# Shaping a minibinder for Ligilactobacillus dUTPase

The binder covers a surface of Ligilactobacillus dUTPase made of two patches: a polar, charged stretch at the start of the chain, and a helix and adjoining loops rich in hydrophobic side chains. The binder is a helical protein of 83 residues that meets this surface with its first two helices.

Target sequence: MDITKLAKIQRQIATKDSFQNLTREKDELVYSELSIAVAELFNKVGRADETICLKAYCKALTAFLGVANAKKWVYLLLLTPEQEEKLASKWRSRSEATVYLTLQQQILKAHLERRNEYLVRAWNIFIKFGLTDLKYSPEMIENCFIDLYMRKS

Starting design: HMTPAERGRARERERLMREIKNALARLKAIIERGDGQEYADLANELVDIYGMLEDGPSPAYLEAARAGLDRFAAAMERYRRRQ

Predicted complex (target, then binder):
Amino acid sequence: MDITKLAKIQRQIATKDSFQNLTREKDELVYSELSIAVAELFNKVGRADETICLKAYCKALTAFLGVANAKKWVYLLLLTPEQEEKLASKWRSRSEATVYLTLQQQILKAHLERRNEYLVRAWNIFIKFGLTDLKYSPEMIENCFIDLYMRKS
Amino acid sequence: HMTPAERGRARERERLMREIKNALARLKAIIERGDGQEYADLANELVDIYGMLEDGPSPAYLEAARAGLDRFAAAMERYRRRQ
Repeated sequence: MDITKLAKIQRQIATKDSFQNLTREKDELVYSELSIAVAELFNKVGRADETICLKAYCKALTAFLGVANAKKWVYLLLLTPEQEEKLASKWRSRSEATVYLTLQQQILKAHLERRNEYLVRAWNIFIKFGLTDLKYSPEMIENCFIDLYMRKS
Repeated sequence: HMTPAERGRARERERLMREIKNALARLKAIIERGDGQEYADLANELVDIYGMLEDGPSPAYLEAARAGLDRFAAAMERYRRRQ
């Protein structure tokens, strides 16, 4: 999955909102949007059809990249094929509710403590959840993301 | 119709984009080990240059990419000596 490419796409869809408001309020906004997008994904897991769930996953992915772009942390979210395989080979979660609460905890800590390590932990949990628990391939995720945001040509 | 010069720039763009991705993977690994927080600015610079190359193979963007990779090579030489 080419995170650098996806991050550039996210910057393009966000630029229409960018003028003088690159402030602390922007930081709160991007973390809030991430928390909401994660909640919306987990509201669909096990309840909505595959297409709706994959789209919700890709919207949450977009929100992660929104935080990373705003904080200049994109380089920390890069995935090599080896890292993707490692995450995909982990055991499935016992509880989707535990995954959800852990994600929200790490996202909130990343904001409150202003430490990128918590965002990276949330990111690894999120990618692992998609690959292992939801059974999405990196190709499925990337193609869905591109289809959502790059349908111009 | 692309000219030979335009085809050459397109090929160089593709090569430089691969080299930048490899450099970023290495910088991430160093930073995550705690060995190189000082390299975060270089990593961010290379992300920005990659984004410029995604827009196209302009001569200015190609030069920025070559210069950024030269700085990466110098940074890795310093890192190696410190080990």

All structures and outcomes here are computed predictions, untested by experiment. Each round makes substitutions in the current lead, the best binder so far, which is initially the starting design.

## Round 1

What does A43→I do in binder helix 2?

Result: It is predicted to weaken binding greatly. A43 rests against target Y75, and the variant cannot be placed reliably on the target. A branched side chain may be too bulky there.

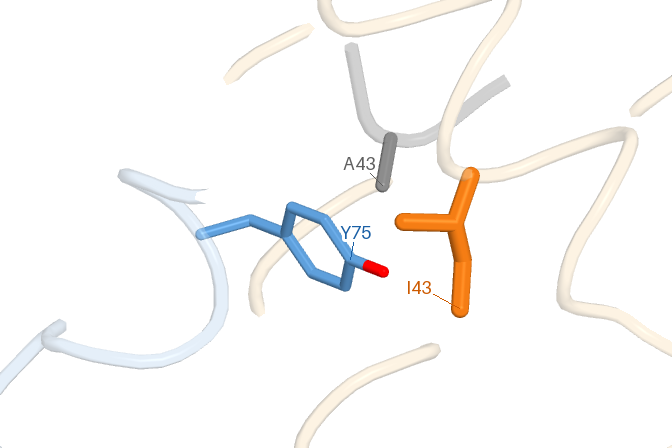
A43→I beside target Y75, with the old side chain gray, the new one orange and target residues blue. Each close-up shows one of several predicted models, with close polar atoms joined by dashes; the description keeps to bonds found in a majority of the models.

## Round 2

How does K28→R/V47→I, spanning helices 1 and 2, compare?

Result: Predicted binding is about the same, so the current lead stays. Like lysine, R28 touches target L76 and hydrogen-bonds to the L78 backbone, adding bonds to target Q83 and the L76 backbone. I47 reaches target Y75 as well as V74. The extra contacts bring no evident benefit.

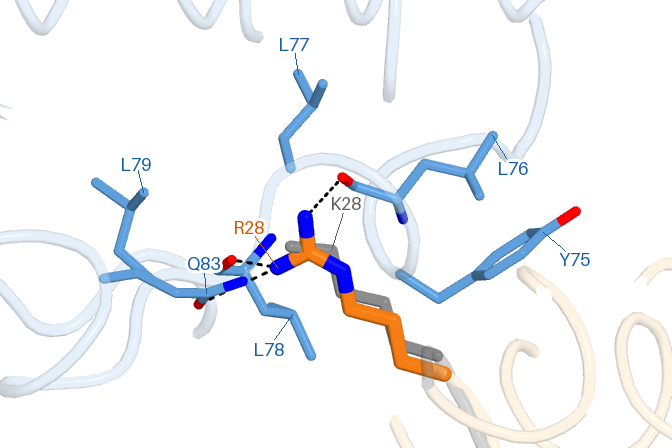
K28→R with target L76, L78 and Q83.

## Round 3

What follows from N44→L in helix 2?

Result: The variant is predicted to bind far more weakly. N44 hydrogen-bonds to the backbone of target K72 and lies against K72 and Y75. Leucine is similar in size but cannot make that bond, which may explain why no dependable pose emerges.

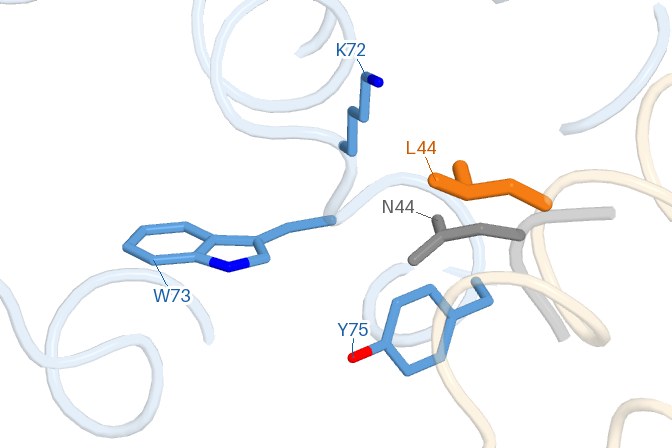
N44→L near target K72, W73 and Y75.

## Round 4

What about N44→G?

Result: This is expected to hurt badly. Glycine has no side chain to bond with target K72 or lean on Y75, and it may loosen the helix. The binder's placement becomes uncertain.

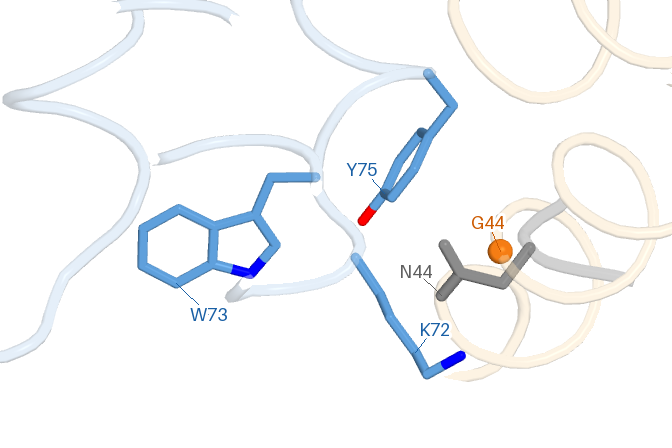
N44→G with target K72, W73 and Y75.

## Round 5

How does K21→N/R78→E, in helices 1 and 3, fare?

Result: The pair is predicted to strengthen binding and joins the current lead. Position 21 trades a salt bridge with target D2 for a hydrogen bond to target T4, while binder Y50 gains contact with target K5. Binder position 78 has no steady target contact before or after, but neither substitution is tested alone, so the credit is unassigned.

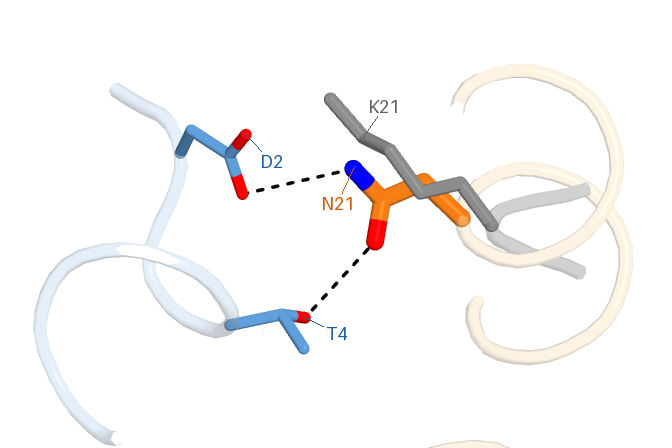
K21→N beside target D2 and T4.

## Round 6

What is the effect of E32→M in helix 1?

Result: Little change in binding is expected, and E32 stays. Methionine keeps the contact with target L76 and adds V120, while binder Y50 loses target K5. These shifts may offset each other.

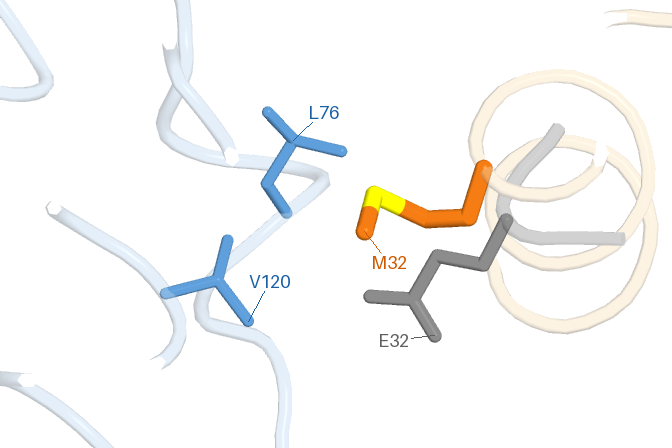
E32→M with target L76 and V120.

## Round 7

What happens with A25→Y in helix 1?

Result: The variant is predicted to bind much more tightly and becomes the current lead. Alanine only grazes target L78 and T80, whereas tyrosine lies across L78, L79 and T80. Its broad ring probably buries loop surface that a methyl group cannot reach.

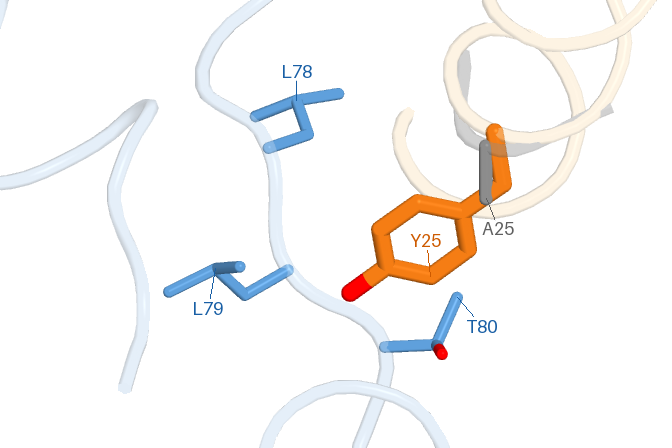
A25→Y beside target L78, L79 and T80.

## Round 8

How does helix 2 respond to N44→R?

Result: The substitution is predicted to weaken binding sharply, and no reliable complex is obtained. Arginine can donate hydrogen bonds, but it is probably too long to reproduce asparagine's fit against the target K72 backbone and Y75.

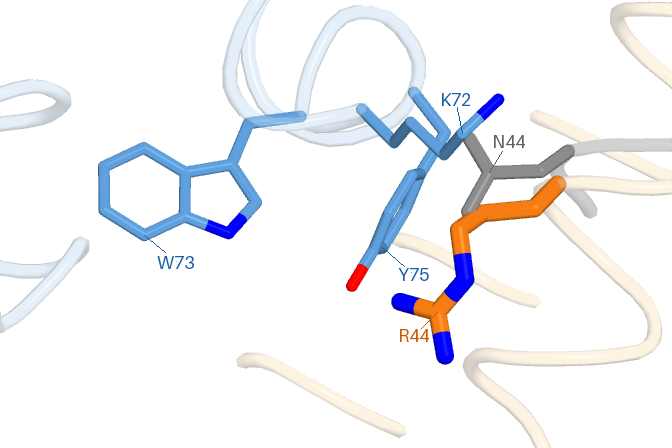
N44→R near target K72, W73 and Y75.

## Round 9

What does Y25→I/N44→G do?

Result: Together they are expected to hurt severely. The ring on target L78, L79 and T80 and the amide bonded to target K72 are both removed, leaving the pose unresolved. N44→G was very damaging alone in round 4, so isoleucine's share is unknown.

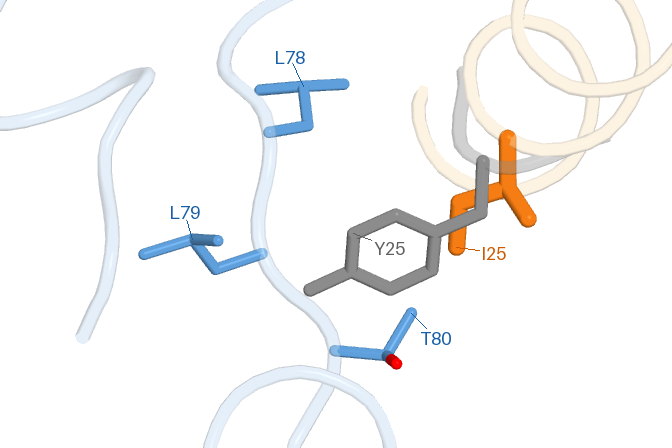
Y25→I with target L78, L79 and T80.

## Round 10

How does L24→Y in helix 1 compare?

Result: This variant is predicted to bind far more weakly. L24 makes a hydrophobic contact with target L78, and with tyrosine there is no trustworthy pose. The larger, polar-tipped ring may not fit that space.

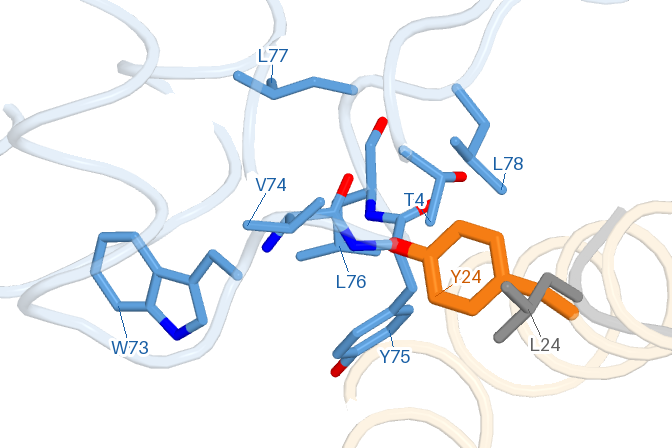
L24→Y, laid onto the earlier design's pose, near target T4, V74 and L78.

## Round 11

What comes of E54→L in helix 2?

Result: It is expected to help and enters the current lead. Glutamate lies against target K5 and K8 but also near the like-charged target D2. Leucine keeps both lysine contacts, plausibly along their hydrocarbon stems, without that repulsion. The gain comes despite lost hydrogen bonds from binder N21 to target T4 and from the binder G51 backbone to target K8, and the loss of binder Y50's contact with K5.

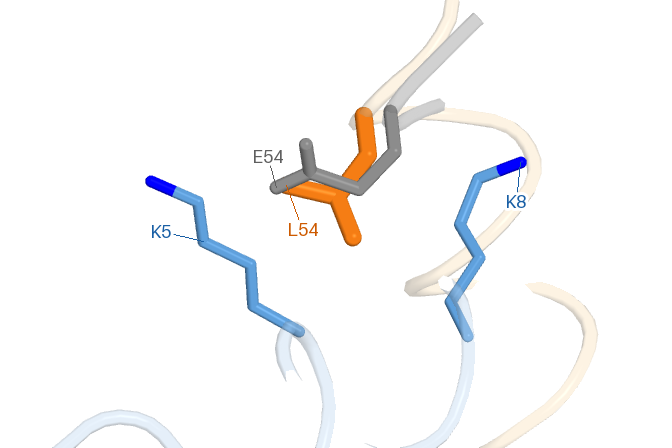
E54→L beside target K5 and K8.

## Round 12

What does K28→W do in helix 1?

Result: It is predicted to weaken binding greatly. Tryptophan touches target L76 and Q83 and bonds to the L76 backbone, but loses the bond to the target L78 backbone. Lysine and arginine both make that bond, suggesting that it, or a flexible positive side chain, matters here.

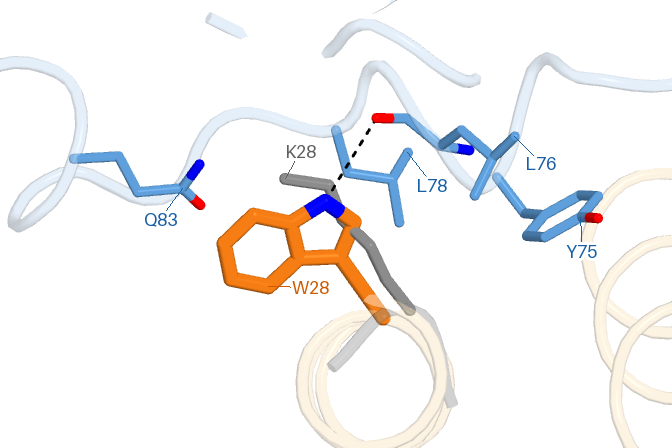
K28→W with target L76, L78 and Q83.

## Round 13

How does G51→L in helix 2 fare?

Result: The variant is predicted to bind more weakly. Glycine only brushes target K8, while leucine meets T4, K8 and R11, and binder D48 gains a salt bridge with target R11. However, binder V47 loses target V74, so the added bulk may shift the helix.

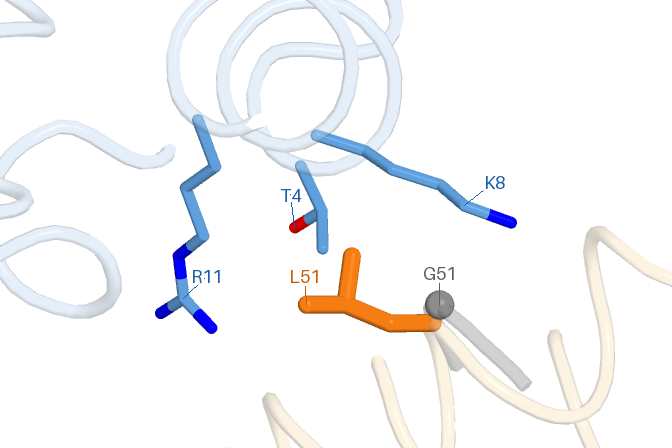
G51→L near target T4, K8 and R11.

## Round 14

What is the effect of Y25→V/G51→D?

Result: The pair is expected to hurt. Valine keeps target T80 but gives up L78 and L79. D51 contacts target K8 and forms a salt bridge with R11, yet binder V47 again parts from target V74. Either substitution could be responsible.

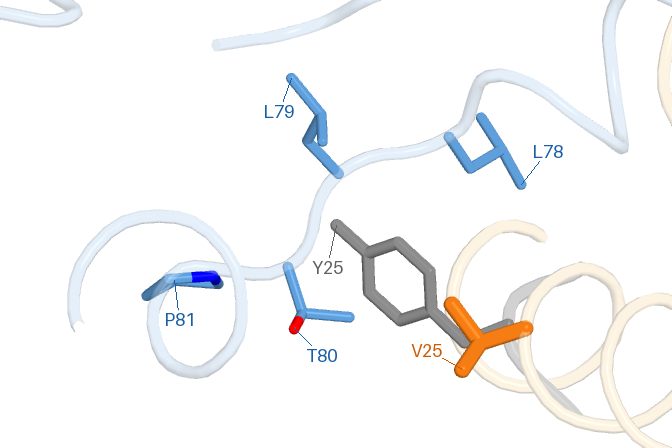
Y25→V beside target L78, L79, T80 and P81.

## Round 15

What follows from A40→N/N44→W, both in helix 2?

Result: This combination is predicted to bind much more weakly. N40 turns a glancing contact with target Y75 into packing and a hydrogen bond. W44 spreads over target R11, N69, K72 and V74 but lacks the K72 backbone bond. Earlier rounds make that loss the likelier cause, though the pair is not separated.

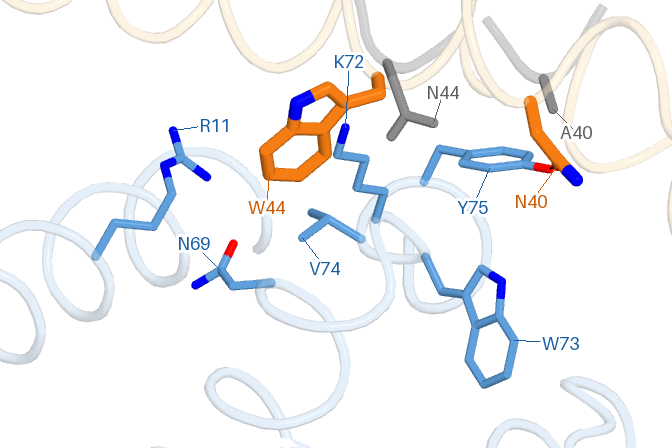
A40→N/N44→W with target R11, N69, K72, V74 and Y75.

## Round 16

How does Y25→A/I31→M in helix 1 compare?

Result: It is expected to hurt greatly. M31 retains isoleucine's contact with target Y75, while A25 loses target L78 and L79 and scarcely reaches T80. Reversing round 7 probably explains much of the drop, although methionine may contribute.

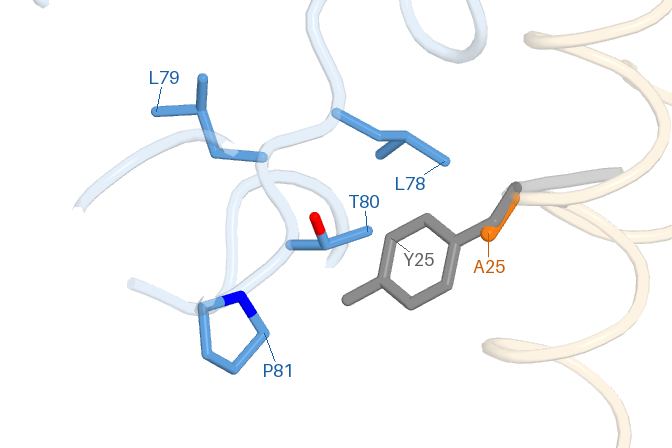
Y25→A near target L78, L79, T80 and P81.

## Round 17

What happens with Y25→E?

Result: Glutamate is predicted to weaken binding. It holds target T80 but neither L78 nor L79, probably because a charged group is a poor partner for leucines.

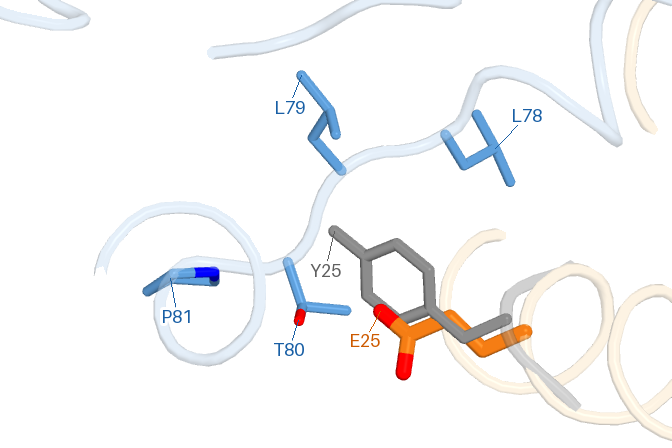
Y25→E with target L78, L79, T80 and P81.

## Round 18

What does K28→M/A43→W do?

Result: The variant is predicted to bind far more weakly, and its position on the target is uncertain. Methionine cannot make lysine's bond to the target L78 backbone, and tryptophan may crowd target Y75. Their effects cannot be told apart.

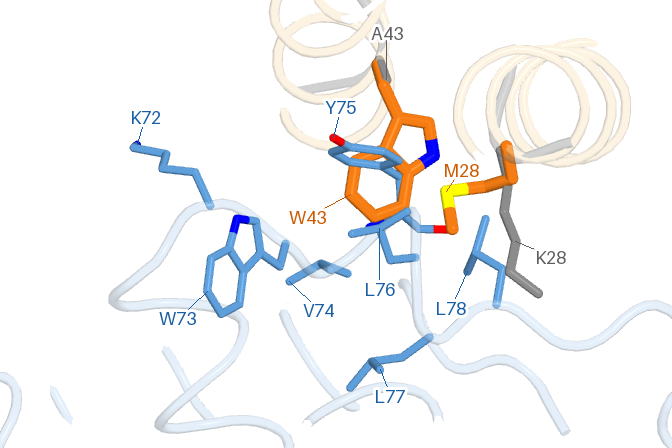
K28→M/A43→W, laid onto the earlier design's pose, near target Y75, L76 and L78.

## What this target wants from a binder

The best design is the lead from round 11, carrying K21→N/A25→Y/E54→L/R78→E. It is predicted to bind much more tightly than the start, with a confidently modelled interface.

Final design: HMTPAERGRARERERLMREINNALYRLKAIIERGDGQEYADLANELVDIYGMLLDGPSPAYLEAARAGLDRFAAAMEEYRRRQ

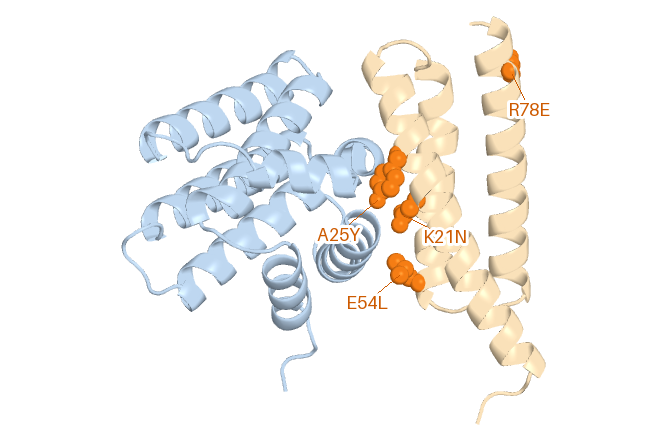
The final complex, with the target pale blue, the binder pale orange and the side chains of K21→N/A25→Y/E54→L/R78→E as orange spheres.

On binder helix 1, the predictions favor leucine at 24 against target L78, tyrosine at 25 across target L78, L79 and T80, and lysine or arginine at 28 to bond with the L78 backbone. Binder I31 covers target Y75, and either glutamate or methionine at 32 suits target L76.

On helix 2, they favor a small alanine at 43 beside target Y75, asparagine at 44 for the target K72 backbone, and a branched hydrophobic residue at 47 on target V74. At the charged patch, binder Y50 meets target D2 and T4, an uncharged leucine at 54 lies along target K5 and K8, and binder D55 pairs with K8.

The predictions disfavor replacing binder N44, adding bulk at 24, 43 or 51, putting tryptophan at 28, and removing the ring at 25. Extra contacts appear to be worth little when they cost the bonds to the target's backbone or existing hydrophobic packing.